Side-chain edits in a minibinder against a Rotaria socialis peptidase M13 protein

The target is the peptidase M13 N-terminal domain-containing protein from Rotaria socialis.

Target sequence: MFTSRLGALAVFGIRTRFDENDPTIKRLELYPAGLSMEVTDYGEDDPISTARRAAFQIYIIEIMKLLAKDAGITDINVEDRAFTVANDVFTIEKFLADSLRRNPTTNVPRTTNLQEISAQFFFEFDRLISHELDDPEAISVLTPIYLTNNMYFTDAFELVTDLEKYTYNCLS

Starting binder sequence: DFKDMTLEELGEFIIGDENEKFLLGKIFGFFKLPFGKDDDDDDDELVEKMDAAYERLKERLKKRREKRK

The predicted pose of the binder on its target:
Amino acid sequence: MFTSRLGALAVFGIRTRFDENDPTIKRLELYPAGLSMEVTDYGEDDPISTARRAAFQIYIIEIMKLLAKDAGITDINVEDRAFTVANDVFTIEKFLADSLRRNPTTNVPRTTNLQEISAQFFFEFDRLISHELDDPEAISVLTPIYLTNNMYFTDAFELVTDLEKYTYNCLS
Amino acid sequence: DFKDMTLEELGEFIIGDENEKFLLGKIFGFFKLPFGKDDDDDDDELVEKMDAAYERLKERLKKRREKRK
Repeated sequence: MFTSRLGALAVFGIRTRFDENDPTIKRLELYPAGLSMEVTDYGEDDPISTARRAAFQIYIIEIMKLLAKDAGITDINVEDRAFTVANDVFTIEKFLADSLRRNPTTNVPRTTNLQEISAQFFFEFDRLISHELDDPEAISVLTPIYLTNNMYFTDAFELVTDLEKYTYNCLS
Repeated sequence: DFKDMTLEELGEFIIGDENEKFLLGKIFGFFKLPFGKDDDDDDDELVEKMDAAYERLKERLKKRREKRK
């Protein structure tokens, strides 16, 4: 499987919504999604947020250990690598949460198209979205779509492209 | 004490039903081969094993969600 594709789909959501000016028209909308916790859970110092962050990291560690065991991986470094993945996933989610705190989502989406955002975010949205649709010919790269929270996508896809280019967290 | 909780109990504490796919996507999409080597030859079998393990985990967590309904 193309790892950057699955990871890219983990930082935003895809849905349809009716056009505000013509309710007979349905358009795709790309919107911020992918946080496991509330935006404030990633950085606030209250006891509940602190407990959720701890539980979140343990959950990821246990998922990684379960995957390794189920895959028959017996490397003695499994726990250390699971810990690294947990820290890296938390770092990714905190980065996205911080972007949402700086850039609250509004009710007014940007109207654009796959060609335009692929050029803007330096990522092949046309291929990615095509693969996710049951009918890859259902949308052209010029068909109008909604993009909600442009700055979130800027931040998120800078991160995604860094991770694609280099398997960034495997070297830290 | 979180270390005594099952995977399902931890999931209930942290993550909503619809957000589970995004978490798994980050883990598997960015970090699928954390246990593997960088050499291509060694990674083919590891990739197949990890893909199979990932599919089994998805089914386990899907079954948990259906049980709660």

All structures here are computed, and the effect of each edit is inferred from a prediction of the interface rather than measured.

1. The first mutant changes the binder's phenylalanine 2 to tryptophan, phenylalanine 35 to isoleucine and lysine 49 to glycine, and it ranks worse than the starting design. Originally Phe2 rests on target Ala51, Ala54, Ala55 and Ile58, Phe35 on a patch including target Met64, Ile73 and Arg81, and Lys49 on target Ala71. The mutant cannot be placed reliably, so its contacts are unknown. A glycine within the binder's third helix could be destabilizing, but either aromatic replacement might also matter.

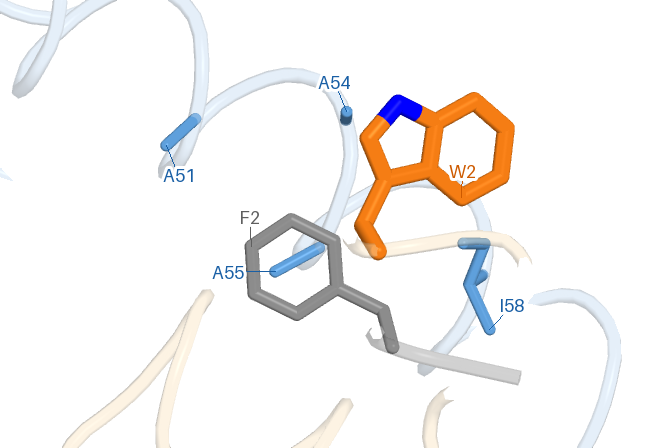
Phenylalanine 2 to tryptophan, overlaid on the earlier pose near target Ala51, Ala54, Ala55 and Ile58, with the old side chain gray, the new one orange and target residues blue. These views use one predicted model apiece and draw its polar contacts as dashes; the description keeps to bonds found in a majority of the models.

2. With isoleucine 27 to valine, phenylalanine 31 to leucine and leucine 57 to isoleucine, predicted affinity falls. In the starting design, Ile27 touches target Ile60 and Ile63, Phe31 touches target Val85, Asp88, Val89 and Ile92, and Leu57 touches target Leu67. Again no trustworthy pose emerges. Shrinking or reshaping several hydrophobic side chains together may loosen the fit, even though each swap is conservative.

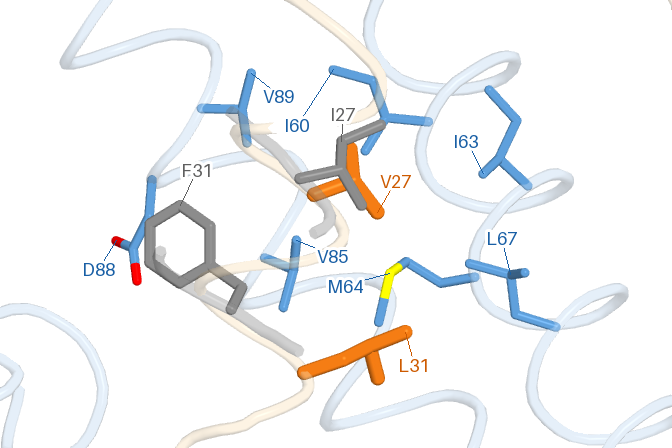
Phenylalanine 31 to leucine and isoleucine 27 to valine, overlaid on the earlier pose near target Ile60, Ile63, Val85 and Val89.

3. Changing phenylalanine 30 to leucine and alanine 53 to arginine is computed to be unfavorable. Phe30 starts against target Gly7 and Leu163, and Ala53 against target Asp70. An arginine might pair with that aspartate, or might be too long for a spot occupied by a methyl group. The modelled placement is too uncertain to tell, and the starting design remains the running best.

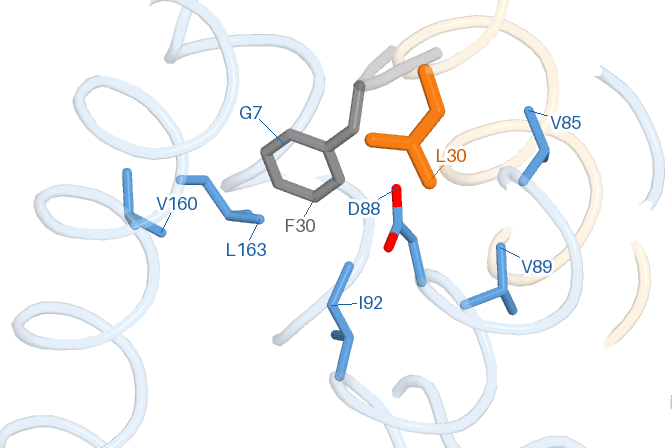
Phenylalanine 30 to leucine, with target Gly7, Val85, Val89, Ile92 and Leu163.

4. Computed binding goes up with phenylalanine 30 to valine and aspartate 43 to glutamate. Position 30 leaves target Gly7 and Leu163 and settles on target Val85, Asp88 and Val89. Its binder neighbor Phe31 gives up target Asp88, Val89 and Ile92, and both Phe31 and Ile27 now reach target Met64. The compact valine seems to let the binder's second helix seat differently. Position 43 has no persistent target contact either way, although glutamate generally suits a helix better and could contribute indirectly. Both edits enter the running best.

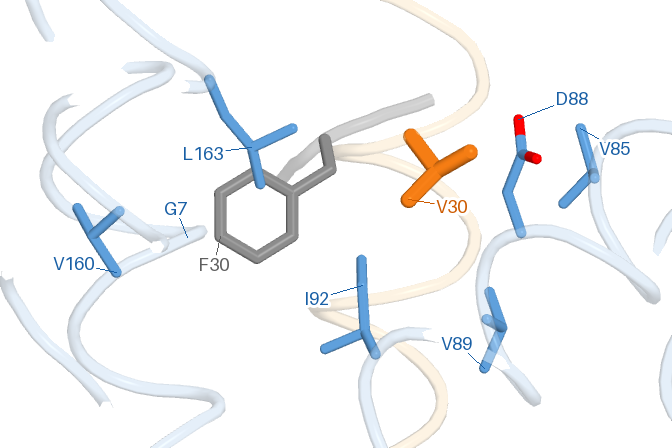
Phenylalanine 30 to valine, with target Gly7, Val85, Asp88, Val89 and Leu163.

5. This mutant returns valine 30 to phenylalanine and changes lysine 32 to threonine, and it ranks worse. The ring keeps the valine's partners, adds target Ile92 and Leu163, and its backbone hydrogen bonds to target Arg81. Elsewhere, binder Ala53 loses target Leu67. Touching more of the target evidently does not guarantee a better design. The result fits a preference for valine at 30, but Thr32, though it makes no lasting target contact, is a poor helix former and may share the cost.

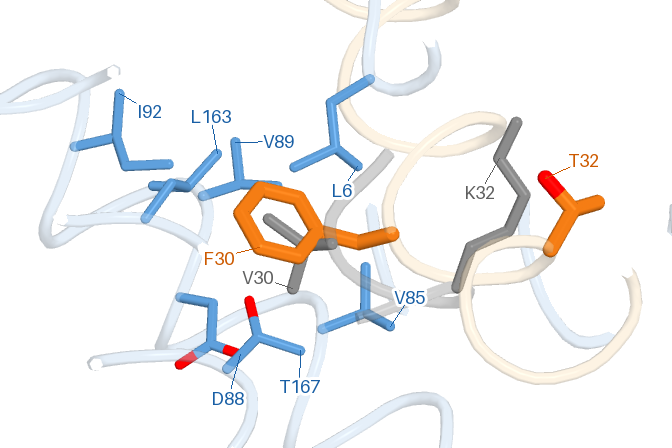
Valine 30 to phenylalanine and lysine 32 to threonine, with target Val85, Asp88, Val89, Ile92 and Leu163.

6. Phenylalanine 2 to valine and isoleucine 27 to valine leave predicted affinity about the same. Val2 loses target Ile58 but stays on the alanines nearby, while binder Leu10 picks up target Ala55 and Ile58. Val27 keeps target Ile60 and Met64 and lets go of Ile63. Smaller hydrophobic residues appear tolerable here, perhaps because neighbors cover some of the vacated surface. Neither edit is kept.

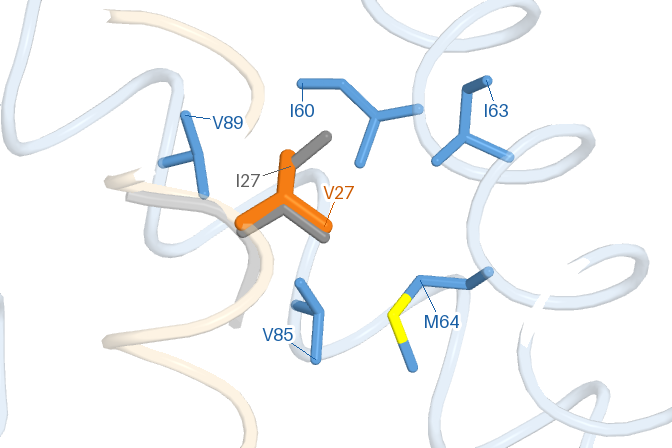
Isoleucine 27 to valine, with target Ile60, Ile63 and Met64.

7. Predicted affinity falls with leucine 7 to phenylalanine, isoleucine 15 to proline and leucine 46 to glutamine. Phe7 stays on target Tyr59 and Ile63 and trades Glu62 for Leu66. Ile15 had rested on target Ser36 and Tyr59, whereas proline only grazes target Ser36 and Met37. Gln46 still meets target Ile73, but brings a polar amide to a hydrophobic partner. That mismatch and a stiffened binder loop are both plausible causes.

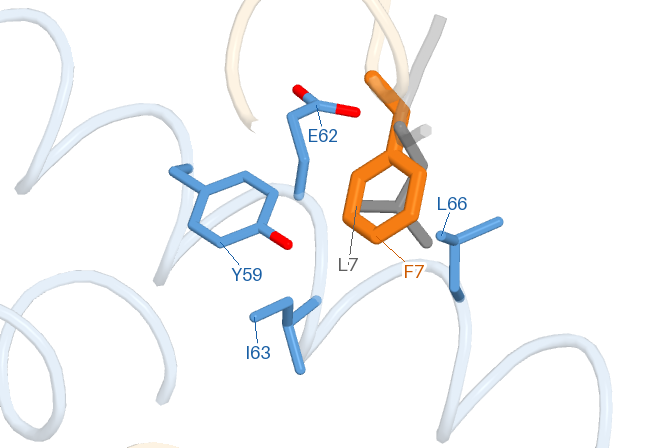
Leucine 7 to phenylalanine, with target Tyr59, Glu62, Ile63 and Leu66.

8. The pairing of isoleucine 14 to valine with proline 34 to arginine is computed to be favorable. Val14 holds the same target residues as before, Ala55 and Phe56. Pro34 had leaned on target Arg81, while Arg34 lies against target Thr84 and forms a salt bridge with target Asp88. Binder Phe35 also gains target Thr84, and binder Met50 gains target Met64. The new charge pair is the likeliest explanation, though the edits are not tested separately. This becomes the running best.

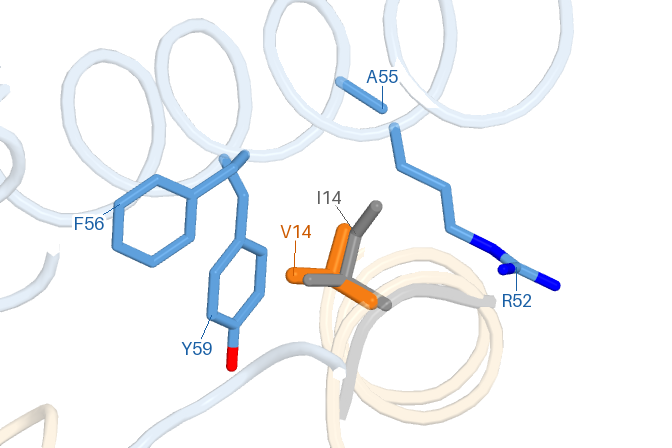
Isoleucine 14 to valine, with target Arg52, Ala55, Phe56 and Tyr59.

9. Isoleucine 15 to valine, phenylalanine 22 to glycine and isoleucine 27 to valine together rank about level with the running best. Val15 loses target Tyr59, and Val27 again loses target Ile63. Gly22 abandons the ring's packing on target Ala10, Gly13, Ala33 and Gly34. A new hydrogen bond from binder Glu20 to target Tyr59 may compensate a little, but the contacts do not really explain why removing a whole ring is tolerated. The edits are dropped.

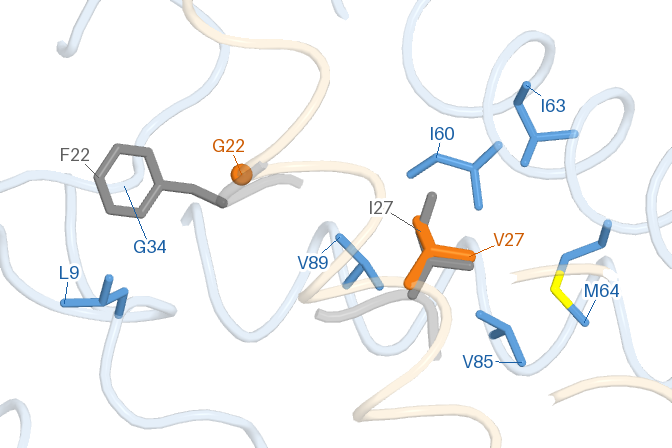
Isoleucine 27 to valine and phenylalanine 22 to glycine, with target Leu9, Gly34, Ile60, Ile63 and Met64.

10. Computed binding holds roughly steady for isoleucine 15 to alanine with phenylalanine 35 to leucine. Ala15 keeps target Ser36 without reaching Tyr59, which again accepts a hydrogen bond pairing with binder Glu20. Phe35 had covered target Arg81 and Thr84, and leucine merely brushes Arg81. Neither position seems to need its bulk in this background, and the running best is unchanged.

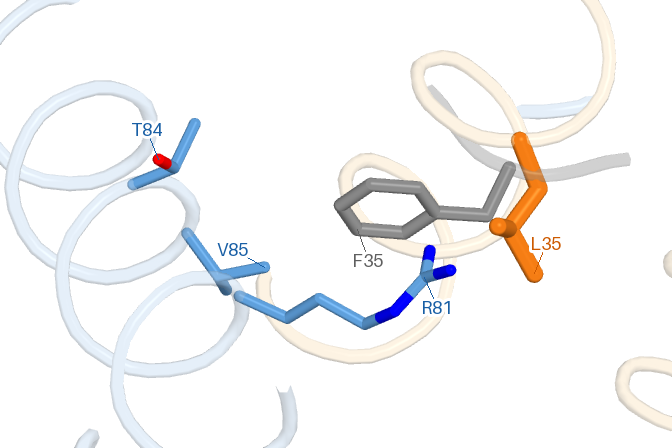
Phenylalanine 35 to leucine, with target Arg81, Thr84 and Val85.

11. Lysine 26 to arginine plus lysine 37 to asparagine makes little difference to predicted affinity. Like the lysine, Arg26 forms a salt bridge with target Glu93 and hydrogen bonds to the backbone of target Ala10 and Gly34, although it no longer touches target Ile92. Either positive side chain can apparently serve this cluster of oxygen atoms. Asn37 makes only glancing contact with target Leu171, where Lys37 had no regular partner. Neither is carried forward from this mutant.

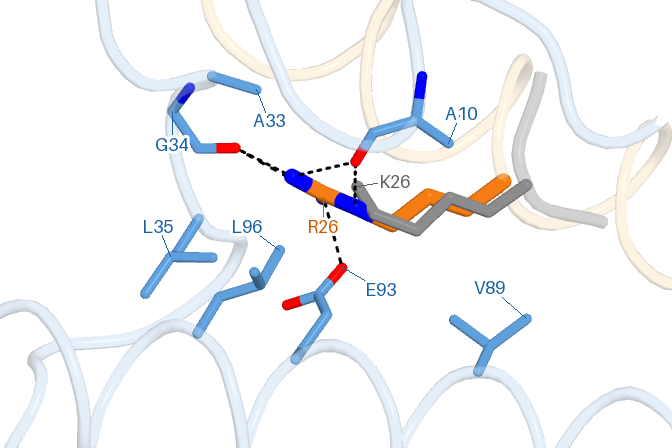
Lysine 26 to arginine, with target Ala10, Gly34, Val89 and Glu93.

12. A mutant combining leucine 7 to isoleucine, glycine 16 to proline and lysine 26 to arginine ranks better. Ile7 retains target Tyr59 and Ile63 and extends to Glu62 and Leu66, while binder Val14 gains target Tyr59. Pro16 lightly touches target Leu35 and Ser36, and may steady the loop by replacing a flexible glycine. Arg26 behaves as it does in the previous mutant, where there is no net gain, so the benefit more probably comes from position 7 or 16. All three edits join the running best.

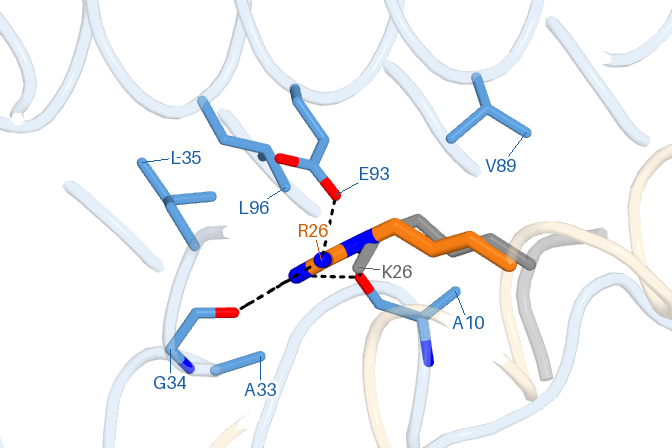
Lysine 26 to arginine, with target Ala10, Gly34, Leu35 and Glu93.

13. With glycine 25 to histidine and arginine 56 to glutamate, predicted affinity falls sharply. Gly25 hardly reached target Leu6. Histidine presses on target Leu9 and Ala10, and binder Phe22 loses Leu9, which could reflect crowding. Meanwhile the salt bridge from binder Arg56 to target Asp70 disappears, and Glu56 finds no partner. Putting a negative charge where a positive one met an aspartate is a likely source of the loss.

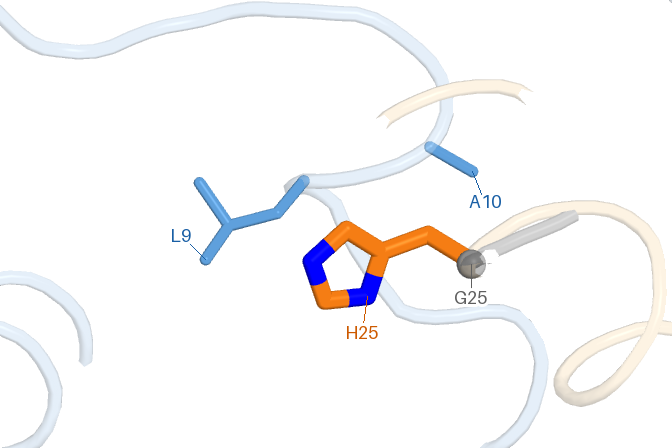
Glycine 25 to histidine, with target Leu9 and Ala10.

14. Aspartate 38 to proline, arginine 56 to glutamate and lysine 67 to glutamate are computed to be strongly unfavorable together. Pro38 gains contact with target Leu171, and binder position 67 stays off the interface. The bridge to target Asp70 is lost again and the pose shifts, with binder Ile7 leaving target Tyr59 and Glu62, and binder Phe2 leaving target Ala55. Since this mutant shares only the edit at 56 with the previous one, suspicion of that charge reversal grows.

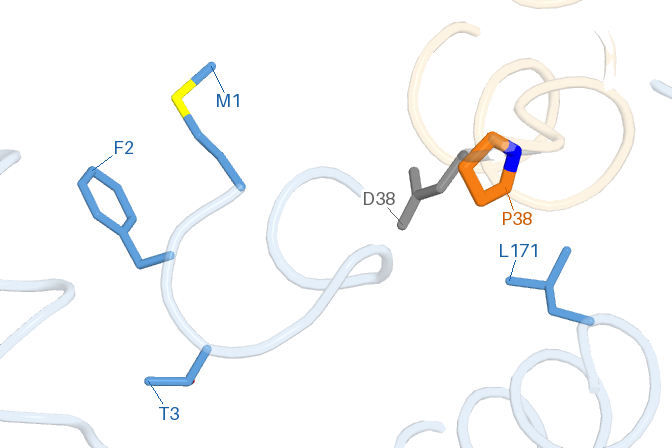
Aspartate 38 to proline, with target Met1, Phe2, Thr3 and Leu171.

15. Computed binding goes down for lysine 3 to glutamate with valine 47 to methionine. Neither position has a sustained target contact before or after, so the contacts offer no explanation. Added negative charge or altered packing within the binder might be responsible, but both are guesses.

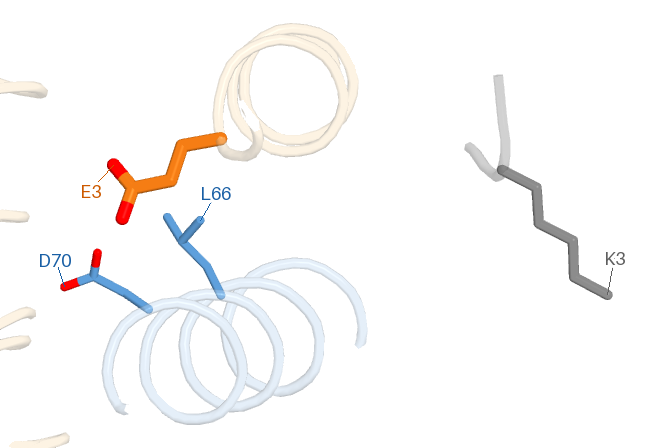
Lysine 3 to glutamate, with the old binder overlaid on the new pose near target Leu66 and Asp70.

16. Phenylalanine 2 to proline together with arginine 56 to glutamate ranks far worse. Pro2 sits on target Ala54 and Ala55 without reaching Ile58, and binder Val14 loses target Tyr59. Glu56 once more fails to engage the target. Valine at position 2 also misses target Ile58 in mutant 6 with no net penalty, which points toward the broken bridge to target Asp70. The edit at 56 is never tested alone, but every mutant carrying it suffers a large predicted loss.

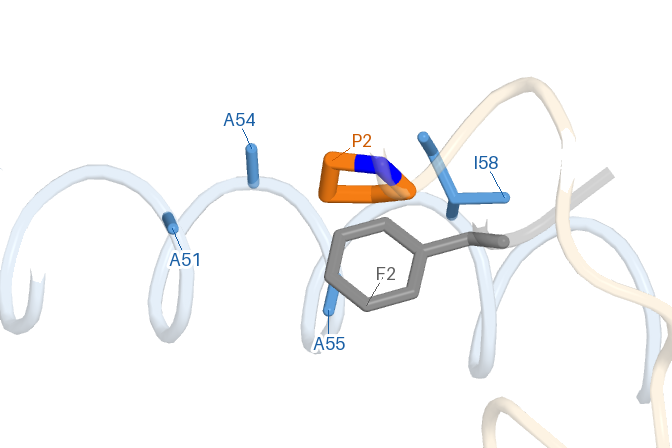
Phenylalanine 2 to proline, with the old binder overlaid on the new pose near target Ala51, Ala54, Ala55 and Ile58.

The overall best is mutant 12, which ranks far better than the start and has a confidently predicted interface. It carries Ile7, Val14, Pro16, Arg26, Val30, Arg34 and Glu43.

Final binder sequence: DFKDMTIEELGEFVIPDENEKFLLGRIFGVFKLRFGKDDDDDEDELVEKMDAAYERLKERLKKRREKRK

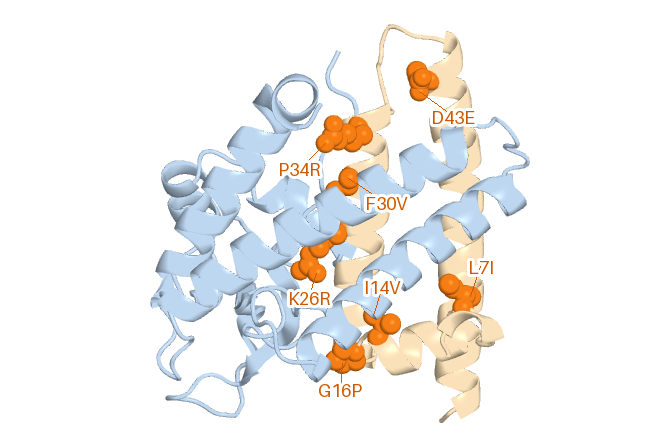
The whole final complex, with the target pale blue, the binder pale orange and side chains that differ from the start as orange spheres.

For this target, the predictions favor a hydrophobic face supported by positive charges placed against particular acidic residues. Binder Ile7, Leu10, Val14, Leu23 and Ile27 cover the helical surface around target Phe56, Tyr59, Ile60 and Ile63. Binder Phe31 meets target Met64, and binder Met50, Ala53 and Leu57 gather on target Leu67. At binder position 30, a compact valine against target Val85 and Val89 appears preferable to phenylalanine.

The favored charges are binder Arg56 opposite target Asp70, binder Arg34 opposite target Asp88, and lysine or arginine at binder position 26, reaching target Glu93 and the nearby backbone. Binder positions 2, 15, 22, 27 and 35 tolerate smaller residues in some combinations, without a predicted gain. The clearest thing to avoid is glutamate at binder position 56. With less certainty, since each came with other edits, the predictions also disfavor proline at 15, a polar residue at 46, and glycine or threonine at helical positions 49 and 32, respectively.